# A helical minibinder against an acyl carrier protein

The target was an acyl carrier protein from an unclassified Corynebacterium, or possibly one domain of it. Proteins of this family hold growing acyl chains and pass them between enzymes.

Target sequence: DIRCPPHGGQVLDRKSLEGKTFEQPQTRERSRNHRDSGIITILQELLGPKEISIDDDFFTIGADSLTAVRLTNSIRREMSVEISIRDVFNHPTVRELSDLIADIVGSDVEEGEI

The site lay on the target's helices and adjoining loops. It mixed hydrophobic residues (F59, L66, V69, I85, F89) with acidic ones (D57, D64), basic ones (R70, R76, R86) and small polar ones (T60, S65, N73).

The binder was a helical protein of 88 residues, and at the outset it could not be placed on the target with confidence.

Starting binder: EESLEFLLEELGRLEREARRIVVAVRNEGAEASESAAIRLRRLRRRILRLLRRLARRVRRHNGDSAGEVIEILRAATEQMRYYERALD

Modelled complex:
């Protein structure tokens, strides 16, 4: 009964630890959205199946220059976004790179639907 | 004499070794840095020499198959700047 009886609801099952509403602290930063998940999936394909936090620095968890090239190319292809290898080195976490991509897509104003 | 694939594998191996040293220096702080800095400088020289060999090889095969290798050379150059910060 460490944290999760499935009924009874909000006893102390999921995140009632501090008895807080919906806003849990982000103590373990996992994927926040589709872009985060996509980048994590690409990284896992390149580096092997491992748990990746969106705040993990790529080059600390195993990336090298070959990895950076392949990550860049996969993002360009899969997310239809023009980023550079320098962008990856300047934004070396999933959070930072995902946010850069969101800014690029958002700057295309009114583009979301085609 | 060496194939392009062999050179790229050697580059990856040297980069992984350098990364281990950089991570150890950052985790240990400045106290572990003197011996690590010497080892990083030796690895940096070996990597630079290898990058020159790769660049010459790509220039001789300057065709479409060279594109990924050119990007790898650029990425490795950026990583050399990262290693230089660790030496400073």
């Amino acid at each position: 009964d460490i944290r999760c009886p499935p009924h009874g609801g909000q006893v102390l099952d999921r995140k009632s630890l501090e008895g807080k509403t919906f806003e849990q602290p982000q103590t373990r930063e996992r994927s926040r959205n589709h872009r985060d998940s996509g980048i994590i999936t690409i990284l896992q394909e390149l580096l092997g199946p491992k748990e990746i936090s969106i705040d993990d620095d790529f080059f600390t968890i195993g990336a090298d220059s070959l990895t950076a090239v392949r990550l860049t190319n996969s993002i360009r292809r899969e997310m239809s976004v023009e980023i550079s290898i320098r962008d990856v080195f300047n934004h070396p976490t999933v959070r930072e790179l995902s946010d850069l991509i969101a800014d690029i897509v958002g700057s295309d104003v009114e583009e979301g639907e085609i | 004499e060496e194939s392009l694939e062999f050179l790229l594998e050697e580059l990856g191996r040297l980069e992984r070794e350098a990364r281990r040293i950089v991570v150890a220096v950052r985790n240990e702080g400045a106290e572990a840095s003197e011996s690590a800095a010497i080892r990083l400088r030796r690895l940096r020289r070996r990597i630079l020499r290898l990058l020159r060999r790769l660049a010459r090889r790509v220039r001789r095969h300057n065709g479409d198959s060279a594109g990924e290798v050119i990007e790898i050379l650029r990425a490795a150059t950026e990583q050399m700047r990262y290693y230089e910060r660790a030496l400073d």

Each step made one or more changes to the running best and was compared with it. All structures and outcomes here were computed, with each model judged at its interface, and none was measured.

## Step 1: A75Y

A75, in the binder's third helix, had no known partner on the target. Replacing it with tyrosine was expected to hurt. The binding mode remained uncertain, so the cost of the large ring could not be traced to a contact.

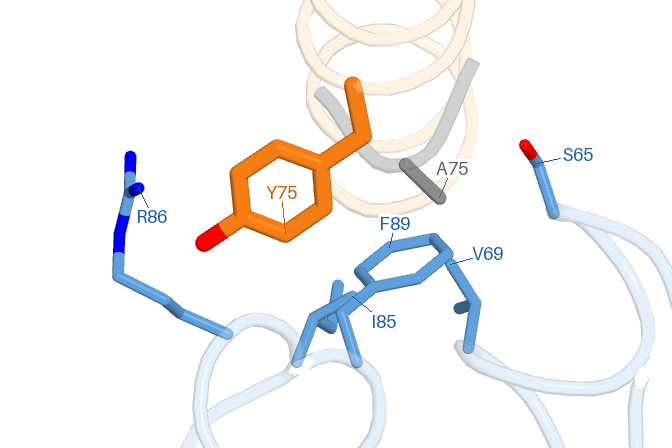
A75Y with target S65, V69, I85, R86 and F89, showing the old side chain in gray, the new one in orange and the target's residues in blue. Here and below, any dashes link polar atoms that lie close in one sampled model; the text follows the consensus of the predictions, so the two can differ.

## Step 2: E15D

In the binder's first helix, E15, also without established contacts, was shortened to aspartate. The change was predicted to destabilize the complex, and no reliable placement emerged. Aspartate keeps the charge but suits helices less well, which may have contributed.

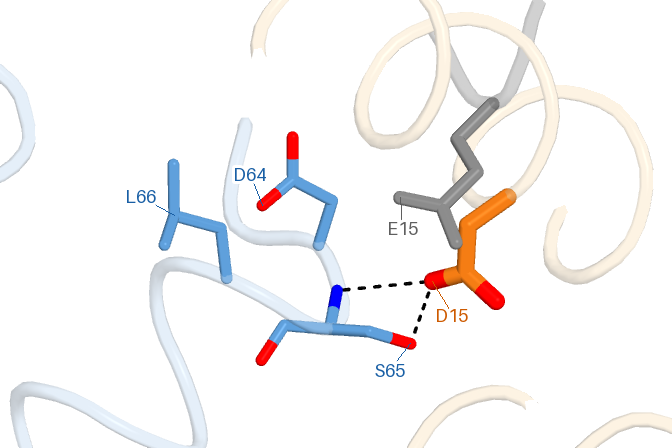
E15D with target D64, S65 and L66.

## Step 3: E68Q/A75Q

Two third-helix residues with unknown partners became glutamine, removing a charge at 68 and adding polar bulk at 75. Together they were expected to hurt. The model stayed ambiguous, and neither change could be blamed alone.

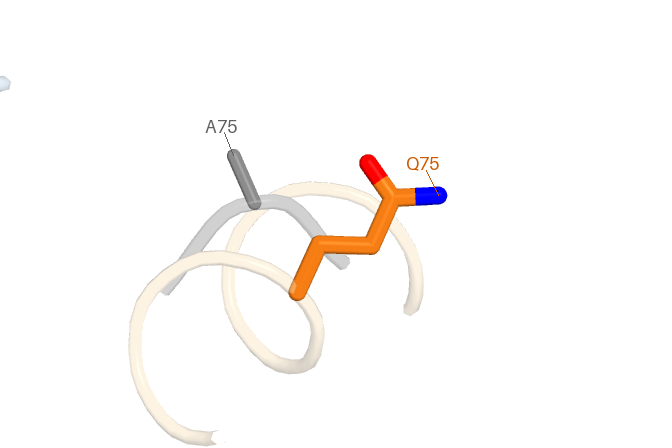
A75Q, with the old binder laid onto the new pose and no target residue near enough to draw.

## Step 4: L48R

L48, in the binder's second helix, had no assigned contacts and was exchanged for a positively charged arginine. Predicted stability was essentially unchanged. The binder still lacked a definite position, and the leucine was retained.

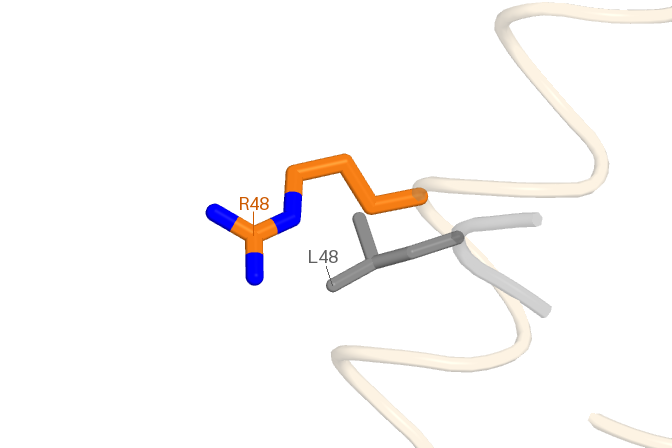
L48R, with no target residue near enough to draw.

## Step 5: E15N/A75W

This step put a neutral asparagine at binder position 15 and a bulky tryptophan at 75, neither position having a known partner. The pair was predicted to destabilize the complex, which again had no trustworthy arrangement. A large ring at 75 had now appeared in two poorer designs, although here the asparagine could have been responsible.

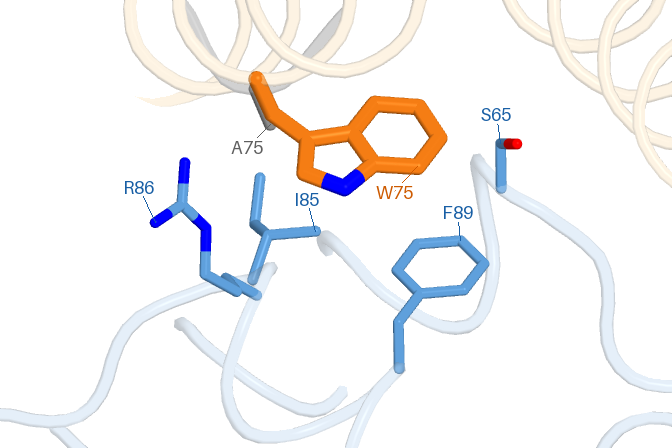
A75W with target S65, I85, R86 and F89, the old binder laid onto the new pose.

## Step 6: E15D/E78A

Aspartate at 15 was combined with alanine in place of E78, a third-helix residue whose contacts were likewise undefined. The combination was expected to hurt, and it left the docking unresolved. Since E15D had been unfavorable alone, the result said little about the alanine.

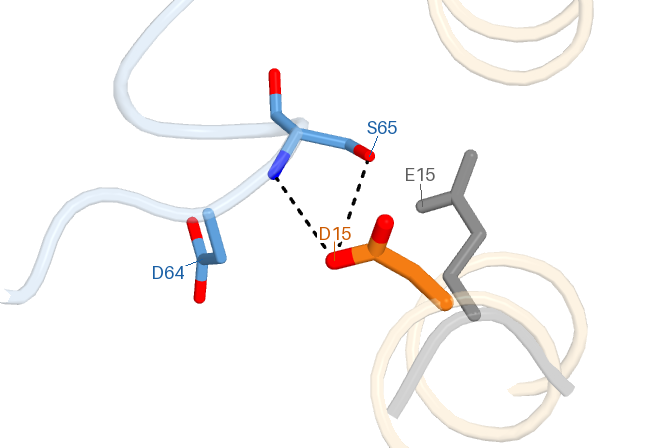
E15D with target D64 and S65, the old binder laid onto the new pose.

## Step 7: I72L

The binder's I72, in the third helix and with no partner yet identified, became its isomer leucine. Even this conservative change was predicted to destabilize the complex. Side-chain shape may have mattered, but there was no dependable interface to show how.

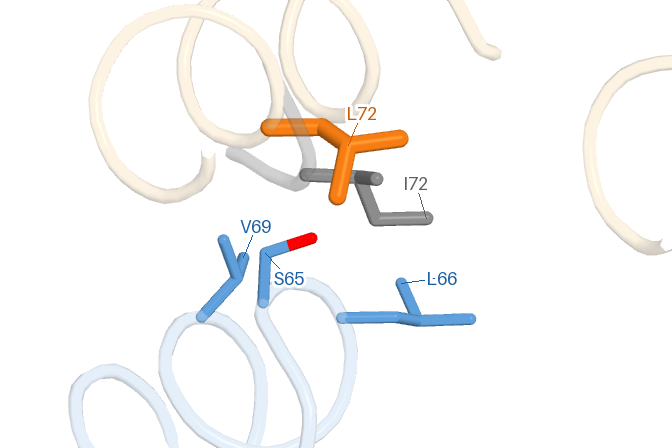
I72L with target S65, L66 and V69, the old binder laid onto the new pose.

## Step 8: L11T/E71W

Threonine replaced L11 in the binder's first helix, and tryptophan replaced E71 in the third. Neither original residue had established contacts. The two changes were expected to hurt, and with the placement still in doubt, their effects could not be separated.

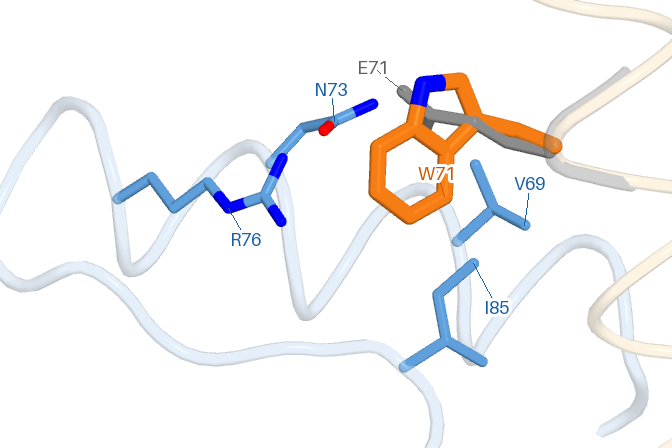
E71W with target V69, N73, R76 and I85.

## Step 9: R19K

R19, a first-helix residue with no known partner, became lysine, which keeps the positive charge but lacks the flat guanidinium group. The prediction was a less stable complex. No credible contacts appeared that could explain it.

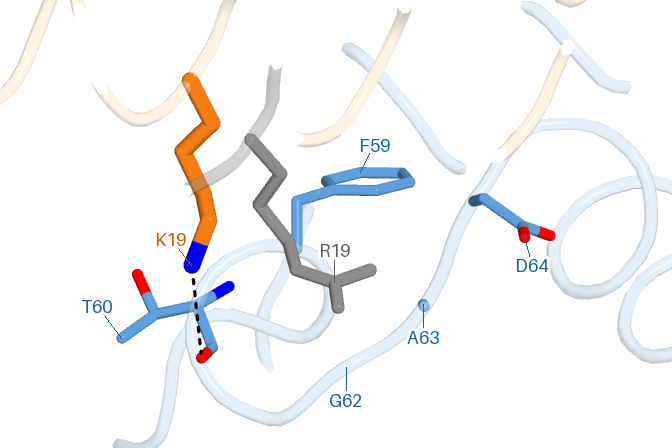
R19K with target F59, T60, G62, A63 and D64.

## Step 10: E15K/E78W

Two binder glutamates of undefined contacts changed together, with a charge reversal at 15 and a large aromatic ring at 78. This pairing was expected to hurt. The binder found no convincing position, and either change might have caused the decline.

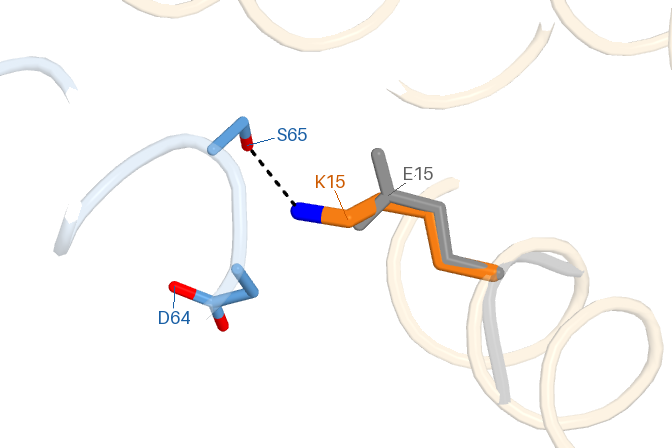
E15K with target D64 and S65, the old binder laid onto the new pose.

## Step 11: E78D

The binder's E78, still without an assigned partner, was shortened to aspartate. Doing so was predicted to destabilize the complex. The interface remained unresolved, although a short acid in a helix was a plausible liability.

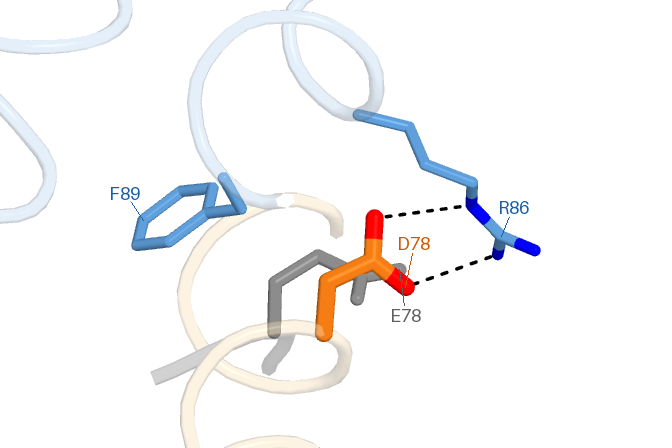
E78D with target R86 and F89.

## Step 12: E78L

The same glutamate, its contacts unknown, was next replaced by leucine. This change was predicted to stabilize the complex, and the variant became the running best.

The binder now took up a well-defined position, with L78 resting against the target's I85, R86 and F89. Leucine probably suited the patch because it could cover two hydrophobic side chains and the hydrocarbon stem of the arginine without burying a charge. It also favors helical structure.

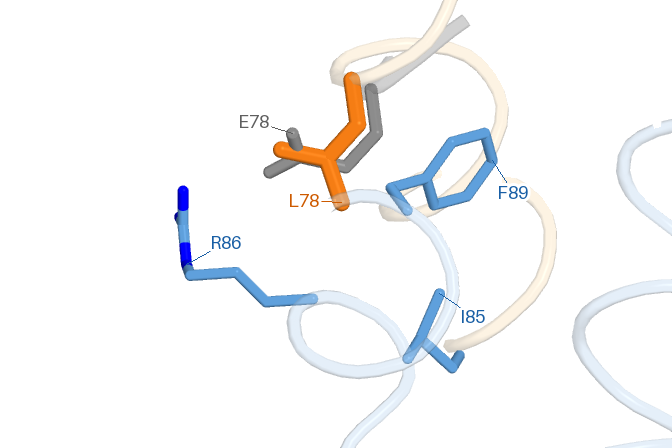
E78L with target I85, R86 and F89.

## Step 13: E71Y

In the running best, which now carried L78, the binder's E71 lay against target V69 and I85. A tyrosine here was expected to hurt badly. The defined binding mode disappeared, perhaps because a rigid ring could not fit where the slender, flexible glutamate had. The earlier result with tryptophan, though confounded by L11T, was consistent with this.

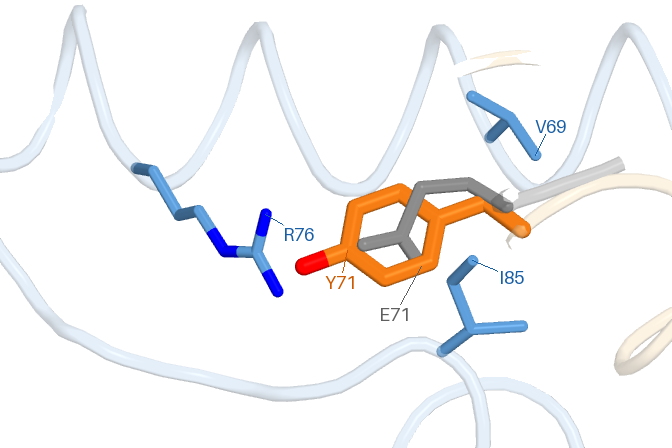
E71Y with target V69, R76 and I85, the variant laid onto the earlier design's pose.

## Step 14: E68D

The binder's E68 formed a salt bridge with target R70. Shortening it to aspartate was predicted to destabilize the complex, and the placement became uncertain again. Keeping the charge was evidently not enough. Aspartate may have been too short to engage this part of the target, or less favorable for the helix.

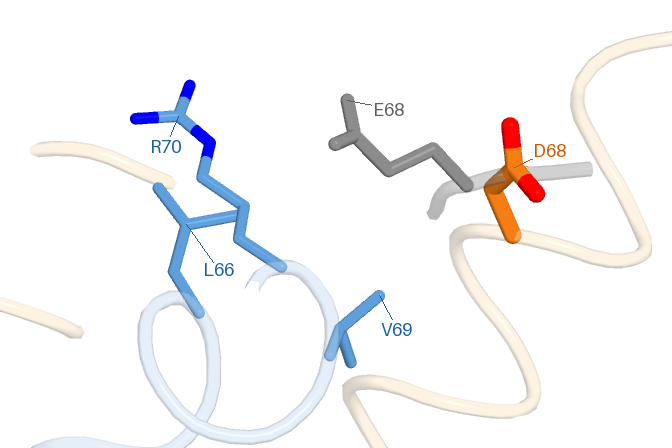
E68D with target L66, V69 and R70.

## Step 15: I72A

The binder's I72 nestled against target L66 and V69. Trimming it to alanine was expected to hurt. The variant had no reliable pose, probably because a methyl group could not cover those hydrophobic side chains. As leucine had also fared worse, both size and branching seemed to matter.

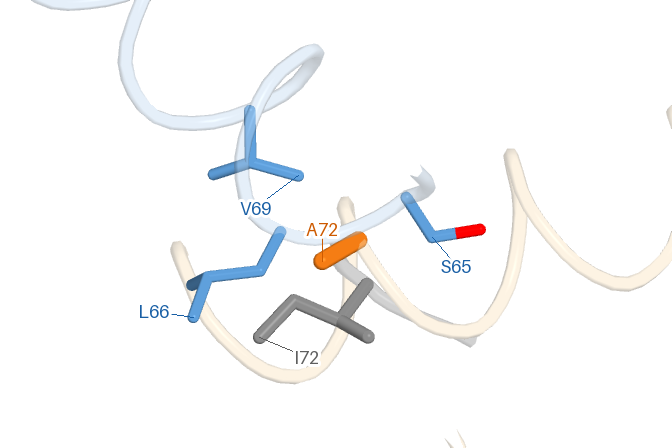
I72A with target S65, L66 and V69, the variant laid onto the earlier design's pose.

## Step 16: A76S/Q79L

Two third-helix residues changed together. The backbone of A76 had made a hydrogen bond to target S65, while Q79 had leaned on target F89. Serine and leucine in their places were predicted to stabilize the complex greatly, and both were carried forward with L78.

S76 only grazed S65, but L79 kept the contact with F89 and also reached target F59 and D64. Elsewhere, binder V23 met target T60, and binder Y82 settled against D57 and F59. Binder R16 lost its salt bridge to D64, and R19 left F59.

A hydrophobic side chain between the two phenylalanines was a likely source of the gain. Neither change was tested alone, however, and the serine or the wider rearrangement may have contributed.

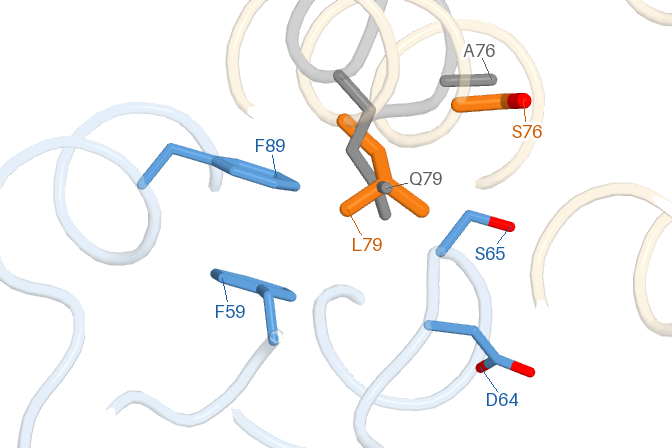
Q79L and A76S with target F59, D64, S65 and F89.

## Step 17: E68Y

In the new running best, E68 still paired with target R70. Exchanging it for tyrosine was expected to make little difference, and the glutamate stayed. Y68 gave up the salt bridge and lay against target L66 and V69 instead. Hydrophobic packing apparently made up for the lost ion pair, an option that the short aspartate had not offered.

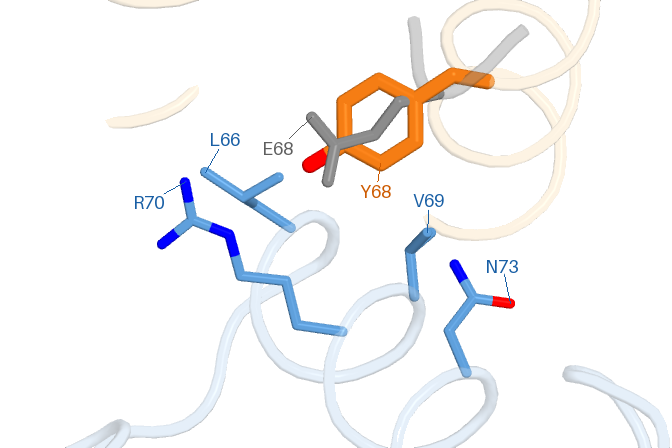
E68Y with target L66, V69, R70 and N73.

## Step 18: E15I/L78P

Isoleucine replaced the binder's E15, which had hydrogen-bonded to the side chain and backbone of target S65 while pressing against the like-charged D64. Proline replaced L78, which had covered I85, R86 and F89. The pair was predicted to destabilize the complex severely.

The binder adopted a different pose, with I15 on target F89 and P78 making no persistent contact. Proline probably disturbed the third helix as well as removing leucine's packing, but the lost hydrogen bonds to S65 could also have mattered.

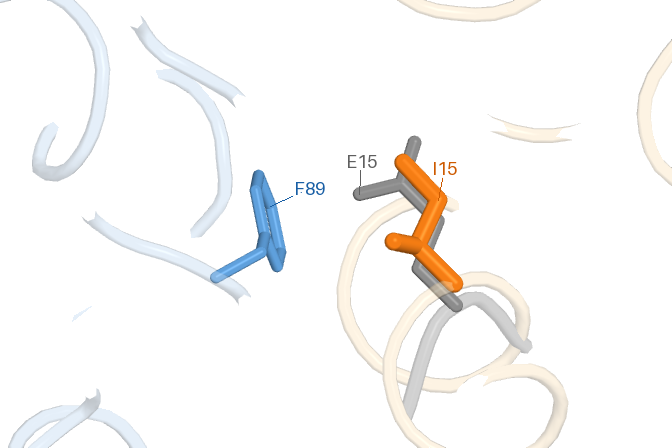
E15I with target F89, the old binder laid onto the new pose.

## The resulting design

The best design overall came from step 16 and differed from the start by A76S/E78L/Q79L. Its interface was modelled with confidence, and the complex was predicted to be far more stable than the starting one.

Final binder: EESLEFLLEELGRLEREARRIVVAVRNEGAEASESAAIRLRRLRRRILRLLRRLARRVRRHNGDSAGEVIEILRASTLLMRYYERALD

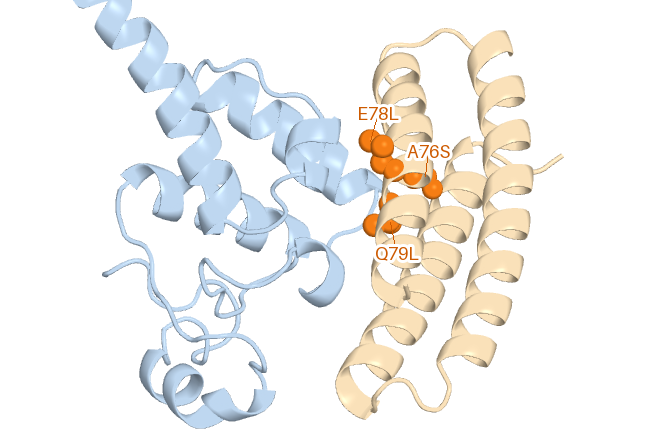
The whole final complex, with the target in pale blue, the binder in pale orange and the side chains that differ from the start as orange spheres.

## What this target wants from a binder

The predictions favored a helix presenting medium-sized hydrophobic side chains to the target's F59, I85 and F89. Leucine at binder position 78 had the clearest support, since it helped by itself. Leucine at 79 extended the patch, although its benefit was seen only together with S76. Nearby, the binder's Y82 packed against D57, F59, F89 and P92 and hydrogen-bonded to D57, while Y83 touched F59 and bonded to its backbone. Neither tyrosine was varied.

Along the same helix, the models preferred isoleucine at 72 against L66 and V69, a small alanine at 75 against S65, and glutamate at 71, which lay on V69 and I85 and hydrogen-bonded to N73. Position 68 accepted either a glutamate paired with R70 or a tyrosine on the neighboring hydrophobic surface.

On the binder's first helix, R19 rested on T60 and G62, V23 touched T60, and E15 hydrogen-bonded to S65. Every design that replaced E15 fared worse despite its closeness to the acidic D64, though only aspartate was tested alone. Another like-charge pairing, binder R81 near target R86, went untested.

The predictions argued against aromatic rings at 71 and 75, aspartate at 15, 68 and 78, leucine or alanine at 72, lysine at 19, and probably proline within the contact helix. Several of these comparisons came from models without a settled pose, so they indicated what to avoid more clearly than why.